User: How can a small helical protein grip a patch where greasy side chains lie among exposed backbone groups that need hydrogen bonds? The target is a DUF3168 domain-containing protein from Erysipelotrichaceae, and the design is a 78-residue minibinder.

Target: MTAEKIVYDHLVKSMSVPVSFERFSKDPERFIIIERVGGSITGHIEKASFAIQSYAESMFEACELNGLVREAMTDLIQSDLVSSVDLDSDYNWTDEETKKFRYQGIYDLVLFI

Starting binder: SPLDELFRSAEEAGERASSLSEATTDALIIGSLFFEDSRELARTQFLAFKAGVQSGEDPDEAFREMLRRAREAVEAAL

Expert: It has to cover the grease while compensating polar groups for the water they lose. On binder helix 2, Leu28 and Ile29 cover target Ile45, and Ser32 hydrogen-bonds to the backbone of target His44. On helix 3, Phe46 rests among target Ile45, Leu81, Ser83 and Phe112, while Lys50 bonds to the backbone of target Ile77, Ser79, Asp80 and Val82. All structures and binding effects here are computed estimates, not measurements.

User: With that binder as the reference, how well does a mutant with p.Ser21Arg, p.Thr25Asp, p.Leu28Tyr and p.Glu36Tyr bind?

Expert: Far less well, the prediction suggests. In the reference, binder Thr25 and Leu28 lie against target Val110 and Ile45. Charge and bulk may suit these nonpolar spots poorly, but the mutant has no reliable placement to inspect.

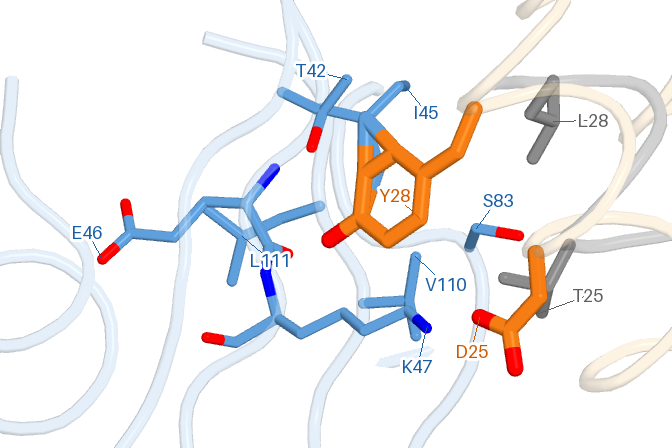
Binder p.Leu28Tyr and p.Thr25Asp near target Ile45 and Val110, with old side chains gray, new ones orange and target residues blue. These views use one predicted model apiece and draw its polar contacts as dashes; the text counts only contacts that most of the models share.

User: Do p.Thr24Ser, p.Ser32Trp, p.Glu36Thr and p.Phe46Lys compromise recognition of the target?

Expert: Yes, predicted recognition suffers severely, and no dependable complex emerges. Lysine would bring charge into the greasy seat of binder Phe46, and tryptophan could crowd the target backbone at His44. Neither effect is isolated.

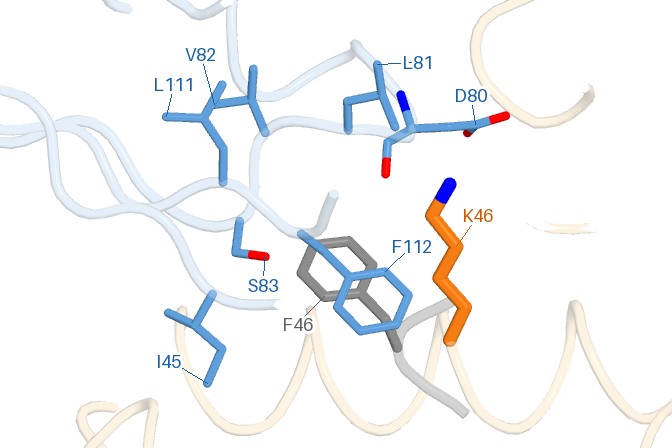
Binder p.Phe46Lys near target Ile45, Leu81 and Phe112.

User: Do p.Thr25Glu and p.Lys50Leu loosen the binder's hold?

Expert: Yes, the expected hold is reduced, and the docking becomes uncertain. Leucine cannot donate the side-chain hydrogen bonds that binder Lys50 offers the target backbone. Glutamate beside target Val110 may also be costly.

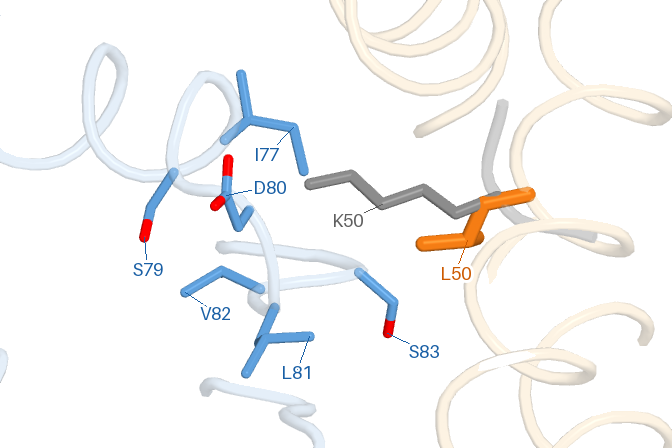
Binder p.Lys50Leu near target Ile77, Ser79, Asp80 and Val82.

User: Is the mutant with p.Ser32Thr, p.Arg39Val, p.Arg43Val and p.Phe46Val stronger or weaker than the reference?

Expert: It is predicted to be much weaker, with no settled orientation. Binder Arg39, Arg43 and Phe46 all lean on target Phe112, and short valines probably leave that ring poorly covered.

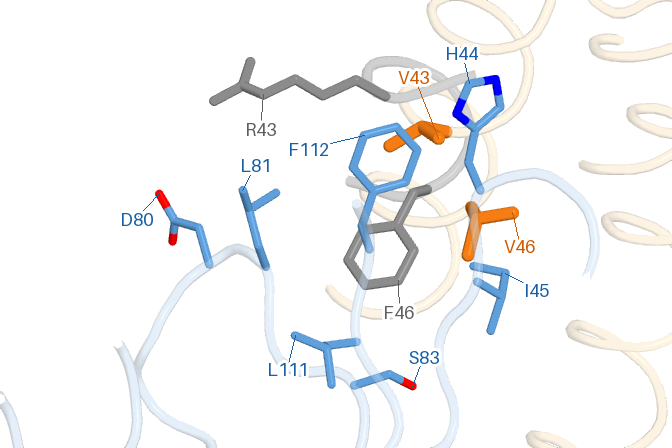
Binder p.Phe46Val and p.Arg43Val, overlaid on the reference pose, near target Leu81 and Phe112.

User: After p.Ala42Arg and p.Lys50His, how well does it bind?

Expert: Modelled binding is far worse, and the new contacts are unclear. Binder Ala42 tucks against target His44 and Phe112, where arginine may not fit. Histidine also lacks lysine's reach and dependable charge.

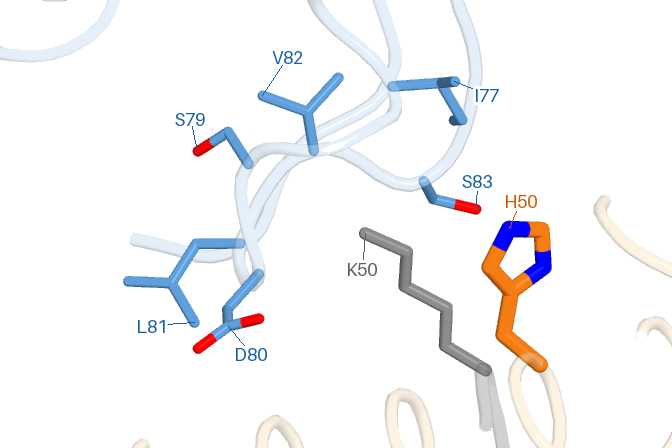
Binder p.Lys50His, overlaid on the reference pose, near target Ile77, Ser79 and Val82.

User: Do p.Leu33Arg, p.Glu36Gln, p.Arg43Leu and p.Gly56Glu compromise recognition?

Expert: No, predicted recognition improves, and this mutant becomes the reference. Binder Arg33 keeps the contact with target Thr42, and Leu43 the one with target Phe112. Binder Gln36 only grazes target His44, and Glu56 makes no lasting contact. Binder Ser32 stops packing against target His44, and Lys50 loses its bond to target Asp80, so the contacts do not explain the gain.

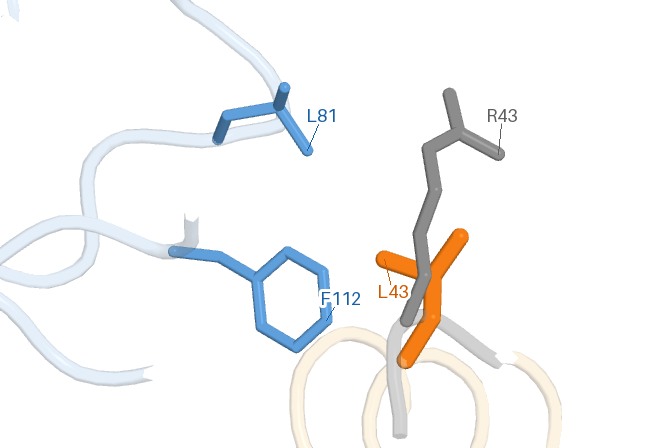
Binder p.Arg43Leu near target Leu81 and Phe112.

User: Do p.Arg33Asn, p.Phe46Thr, p.Lys50His and p.Gln54Trp reduce the hold?

Expert: Yes, the computed hold falls sharply, leaving no trustworthy pose. The mutant gives up both the ring of binder Phe46 and the backbone-binding amine of Lys50, which plausibly unseats helix 3.

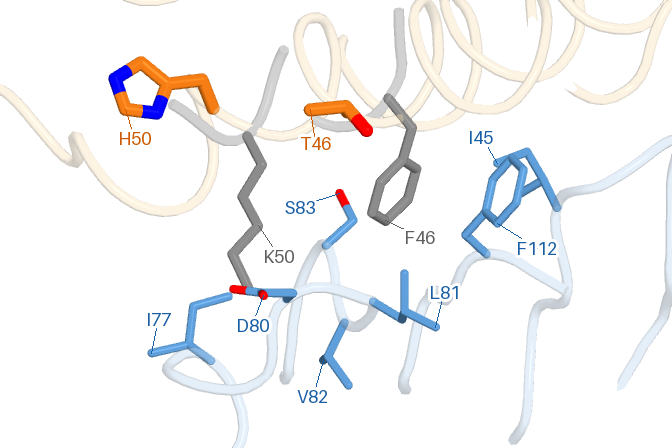
Binder p.Phe46Thr and p.Lys50His, overlaid on the reference pose, near target Ile45, Val82 and Phe112.

User: Is the mutant with p.Phe49Leu and p.Glu57Asp stronger or weaker?

Expert: Stronger in the prediction, so both mutations join the reference. Neither position steadily touches the target before or after. Binder Lys50 regains its bond to the backbone of target Asp80, while binder Ser21 loses one to target Asp86. The benefit may be indirect, perhaps through how the helices settle.

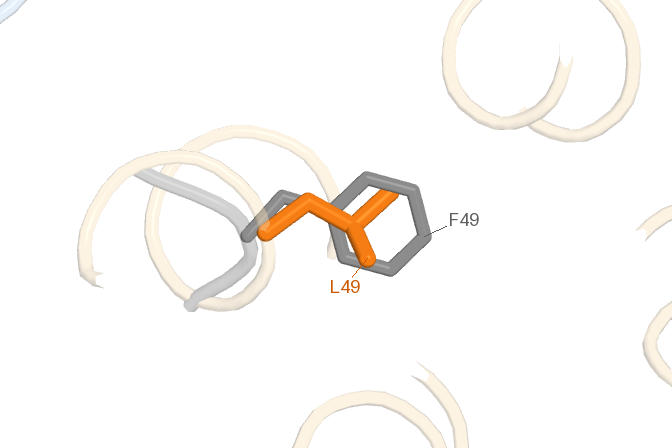
Binder p.Phe49Leu, with no target residue close enough to draw.

User: How well does it bind after p.Ser32Val, p.Phe35Glu, p.Ala42Gln and p.Phe46Ile?

Expert: It is expected to bind far less well, and cannot be placed reliably. Valine lacks the hydroxyl with which binder Ser32 bonds to the backbone of target Thr42 and His44. Glutamine may crowd target Phe112, and isoleucine probably covers less than phenylalanine.

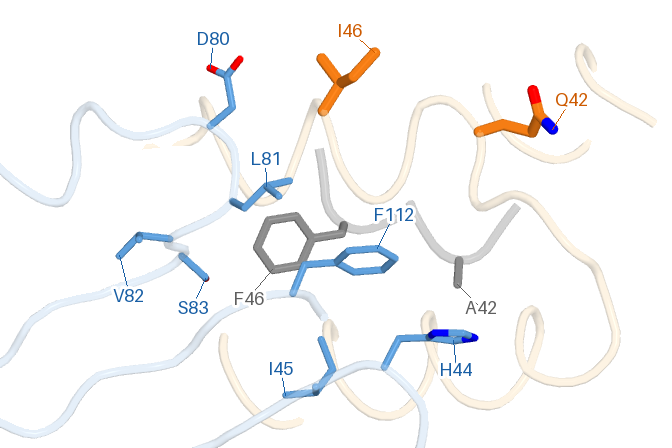
Binder p.Phe46Ile and p.Ala42Gln, overlaid on the reference pose, near target His44, Ile45 and Phe112.

User: Do p.Leu28Tyr, p.Arg39Met, p.Phe46Trp and p.Lys50Tyr compromise recognition?

Expert: Yes, modelled recognition is badly compromised, with no convincing arrangement. Tryptophan keeps binder position 46 aromatic but may be too large between target Ile45 and Phe112. The amine of binder Lys50 disappears too, so ring size cannot take the blame alone.

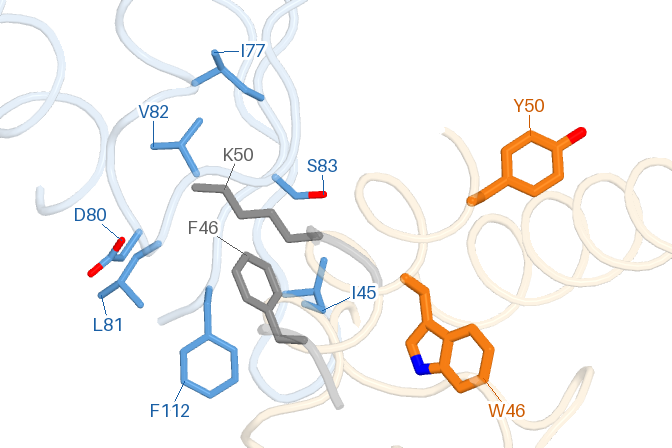
Binder p.Phe46Trp and p.Lys50Tyr, overlaid on the reference pose, near target Ile45, Asp80 and Phe112.

User: Do p.Ser18Arg and p.Thr24Ser loosen the hold?

Expert: Yes, the predicted hold drops greatly, and the binding mode becomes uncertain. Binder Ser18 sits in a loop without stable target contact, and Thr24 merely brushes target Ser83. Such marginal contacts leave the loss unexplained.

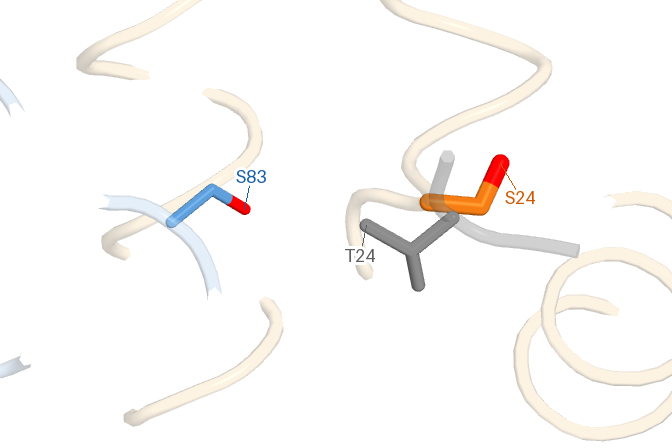
Binder p.Thr24Ser near target Ser83.

User: Is the mutant with p.Arg33Ile, p.Arg39Glu, p.Leu43Arg and p.Phe46Ile stronger or weaker?

Expert: Much weaker, as computed, and without a clear docking. Binder positions 39, 43 and 46 all meet target Phe112 in the reference. Losing the broad ring at 46 is a plausible cause, though its neighbors change with it.

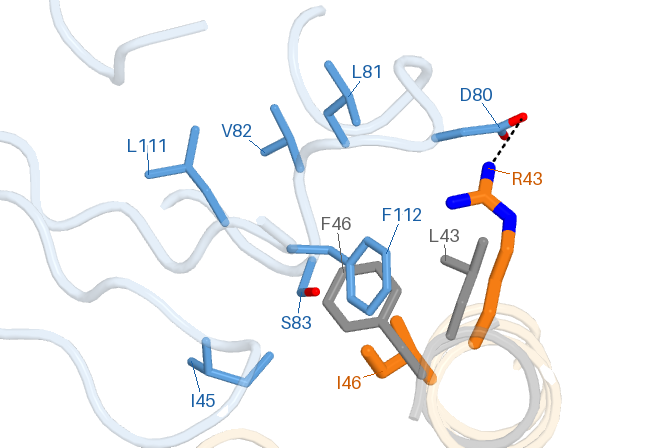
Binder p.Phe46Ile and p.Leu43Arg near target Ile45, Leu81 and Phe112.

User: After p.Leu43Phe and p.Phe46Val, how well does it bind?

Expert: Far less well by prediction, with its placement unresolved. Binder Leu43 meets target Phe112, whereas binder Phe46 also spans target Ile45, Leu81, Ser83 and Leu111. A ring one helical turn away apparently cannot stand in for it.

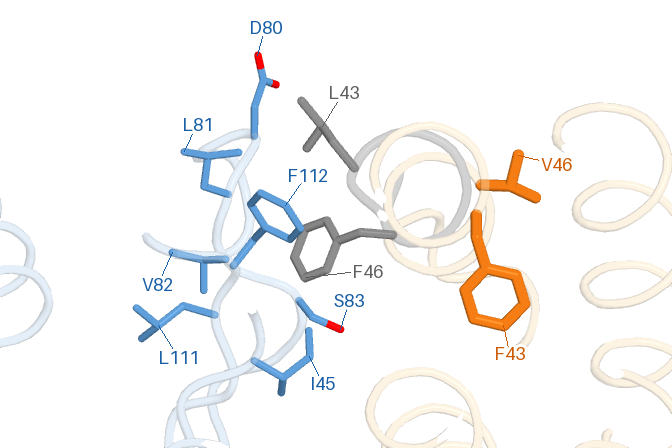
Binder p.Phe46Val and p.Leu43Phe, overlaid on the reference pose, near target Leu81, Leu111 and Phe112.

User: Do p.Ile29Glu, p.Gln36Glu, p.Leu43Arg and p.Asp57Pro compromise recognition?

Expert: Yes, predicted recognition declines. Binder Glu29 still lies against target Thr42 and Ile45 and adds a salt bridge to target Lys47. Target Asp80 gains packing from binder Leu47 but loses its bond from binder Lys50. The salt bridge may not repay stripping water from a carboxylate, and proline could strain the binder's loop.

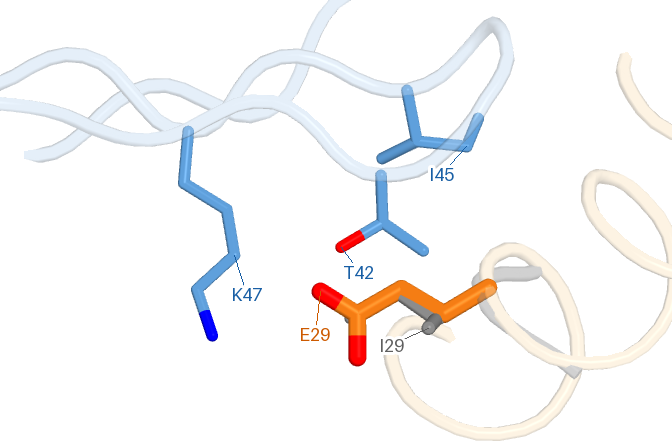
Binder p.Ile29Glu near target Thr42, Ile45 and Lys47.

User: Do p.Ser32Gly and p.Gln45Met reduce the hold?

Expert: No, the modelled hold becomes firmer, making this the reference. Binder Gly32 gives up serine's hydrogen bonds and just skims the target from Thr42 to Ile45, while binder Thr25 leaves target Val110. Binder position 45 stays off the interface. Glycine might ease a tight approach, or methionine might steady the binder, but their effects are not separated.

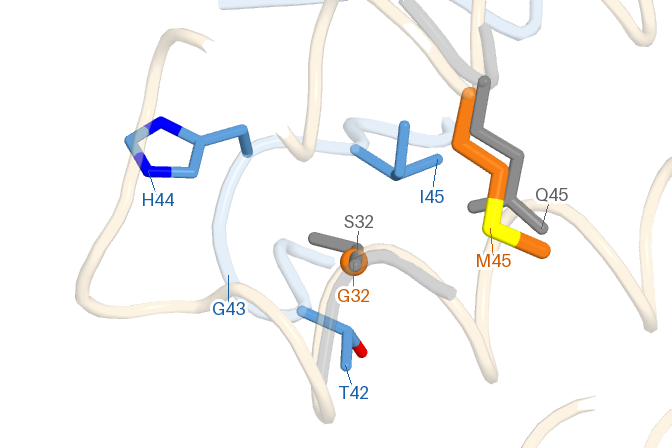
Binder p.Ser32Gly and p.Gln45Met, shown with target Thr42, Gly43, His44 and Ile45.

User: Is the mutant with p.Arg39Glu and p.Leu47Val stronger or weaker?

Expert: Neither, as predicted binding is about on par, and the reference stays. Binder Glu39 rests on target His44 and Phe112 as arginine does, suggesting that side-chain length matters more here than charge. Binder Val47 loses a faint touch on target Asp80, and Gln36 its backbone bond to target His44, at little apparent cost.

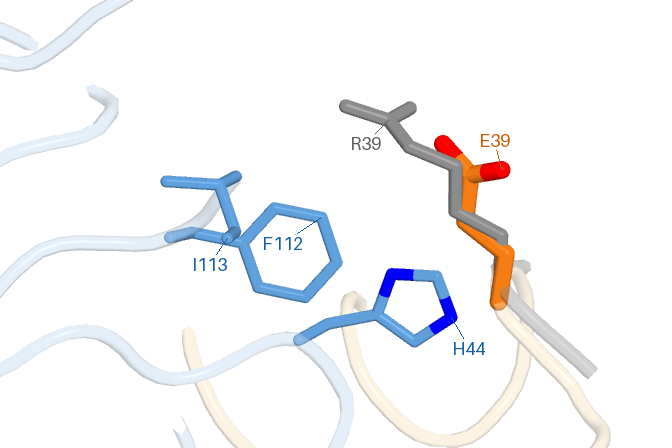
Binder p.Arg39Glu near target His44, Phe112 and Ile113.

User: How well does it bind after p.Gly32Ser, p.Arg33Glu, p.Met45Phe and p.Ser55Arg?

Expert: Less well, according to the prediction. Binder Ser32 recovers its bonds to the target backbone, Thr25 returns to target Val110, and Glu33 still meets target Thr42. However, binder Ile29 and Lys50 lose packing on target Lys47 and Ser83 respectively, and Gln36 loses its bond to target His44. Hydrogen bonds gained locally may come at the expense of fit elsewhere.

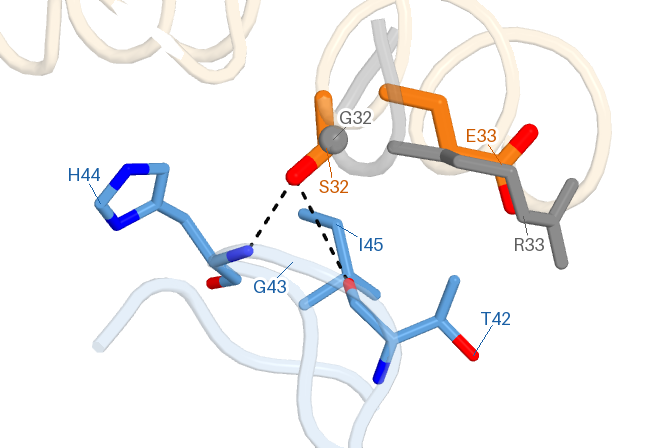
Binder p.Gly32Ser and p.Arg33Glu near target Thr42, Gly43 and His44.

User: Do p.Arg33Leu and p.Leu43Arg compromise recognition?

Expert: No, computed recognition is about the same, and the reference is kept. Contacts with target Thr42 and Phe112 persist, and target Asp80 gains a salt bridge from binder Arg43 and packing from Leu47, with no net benefit. Both mutations restore starting residues, so the earlier gain may owe more to binder Gln36 or Glu56, though the background has since changed.

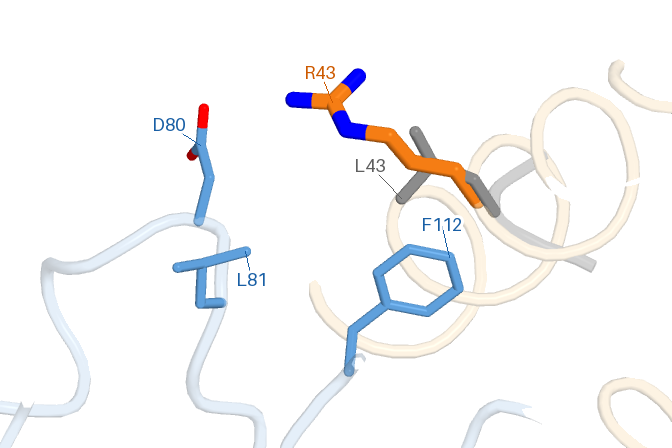
Binder p.Leu43Arg near target Asp80, Leu81 and Phe112.

User: Do p.Leu28Trp and p.Leu43Thr loosen the hold?

Expert: Yes, the expected hold is greatly reduced, and no credible complex appears. Tryptophan may be too bulky where binder Leu28 meets target Ile45, and threonine may fall short of target Phe112, which both leucine and arginine reach.

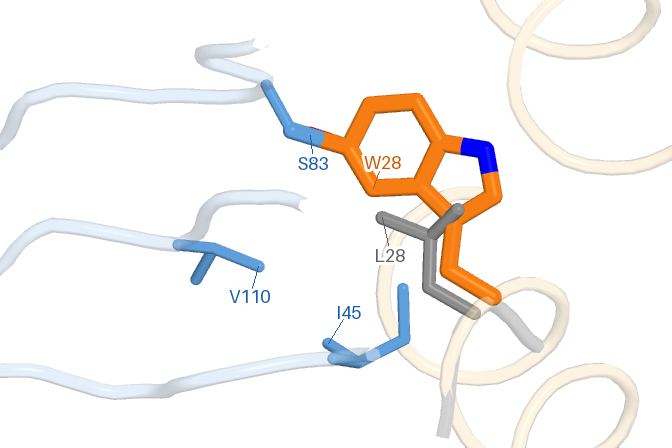
Binder p.Leu28Trp near target Ile45, Ser83 and Val110.

User: Which design comes out best, and what does this target want from a binder?

Expert: The best carries p.Ser32Gly, p.Leu33Arg, p.Glu36Gln, p.Arg43Leu, p.Gln45Met, p.Phe49Leu, p.Gly56Glu and p.Glu57Asp. It is predicted to bind far better than the start, with a confidently modelled interface.

Its sequence: SPLDELFRSAEEAGERASSLSEATTDALIIGGRFFQDSRELALTMFLALKAGVQSEDDPDEAFREMLRRAREAVEAAL

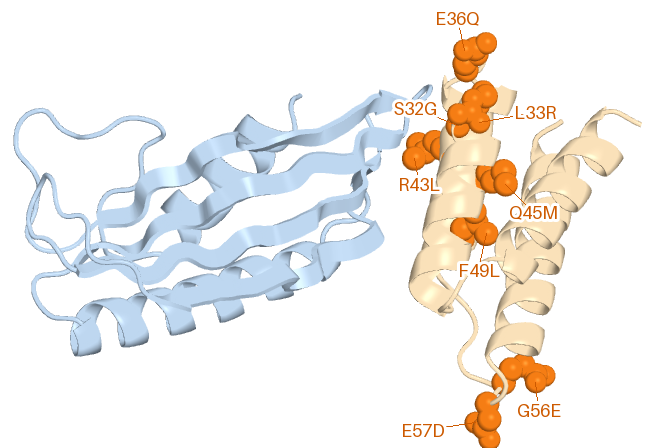
The whole final complex, with the target pale blue, the binder pale orange and side chains that differ from the start as orange spheres.

The predictions favor keeping binder Phe46 among target Ile45, Leu81 and Phe112, and binder Lys50 against the backbone of target Ile77, Ser79 and Val82. Every mutant replacing either fares worse, though always alongside other mutations. They also favor aliphatic Leu28 and Ile29 over target Ile45, and small residues at binder positions 32 and 42, where the best design has glycine and alanine. Binder Gln36 adds a bond to target His44 through its backbone.

The rim looks more permissive, provided the side chains reach. Leucine or arginine serves at binder positions 33 and 43, and arginine or glutamate at 39. The predictions discourage bulky aromatics at 28, charge on the nonpolar patch, and short side chains at 43 or 46, and they show no net gain in the mutants that add a salt bridge.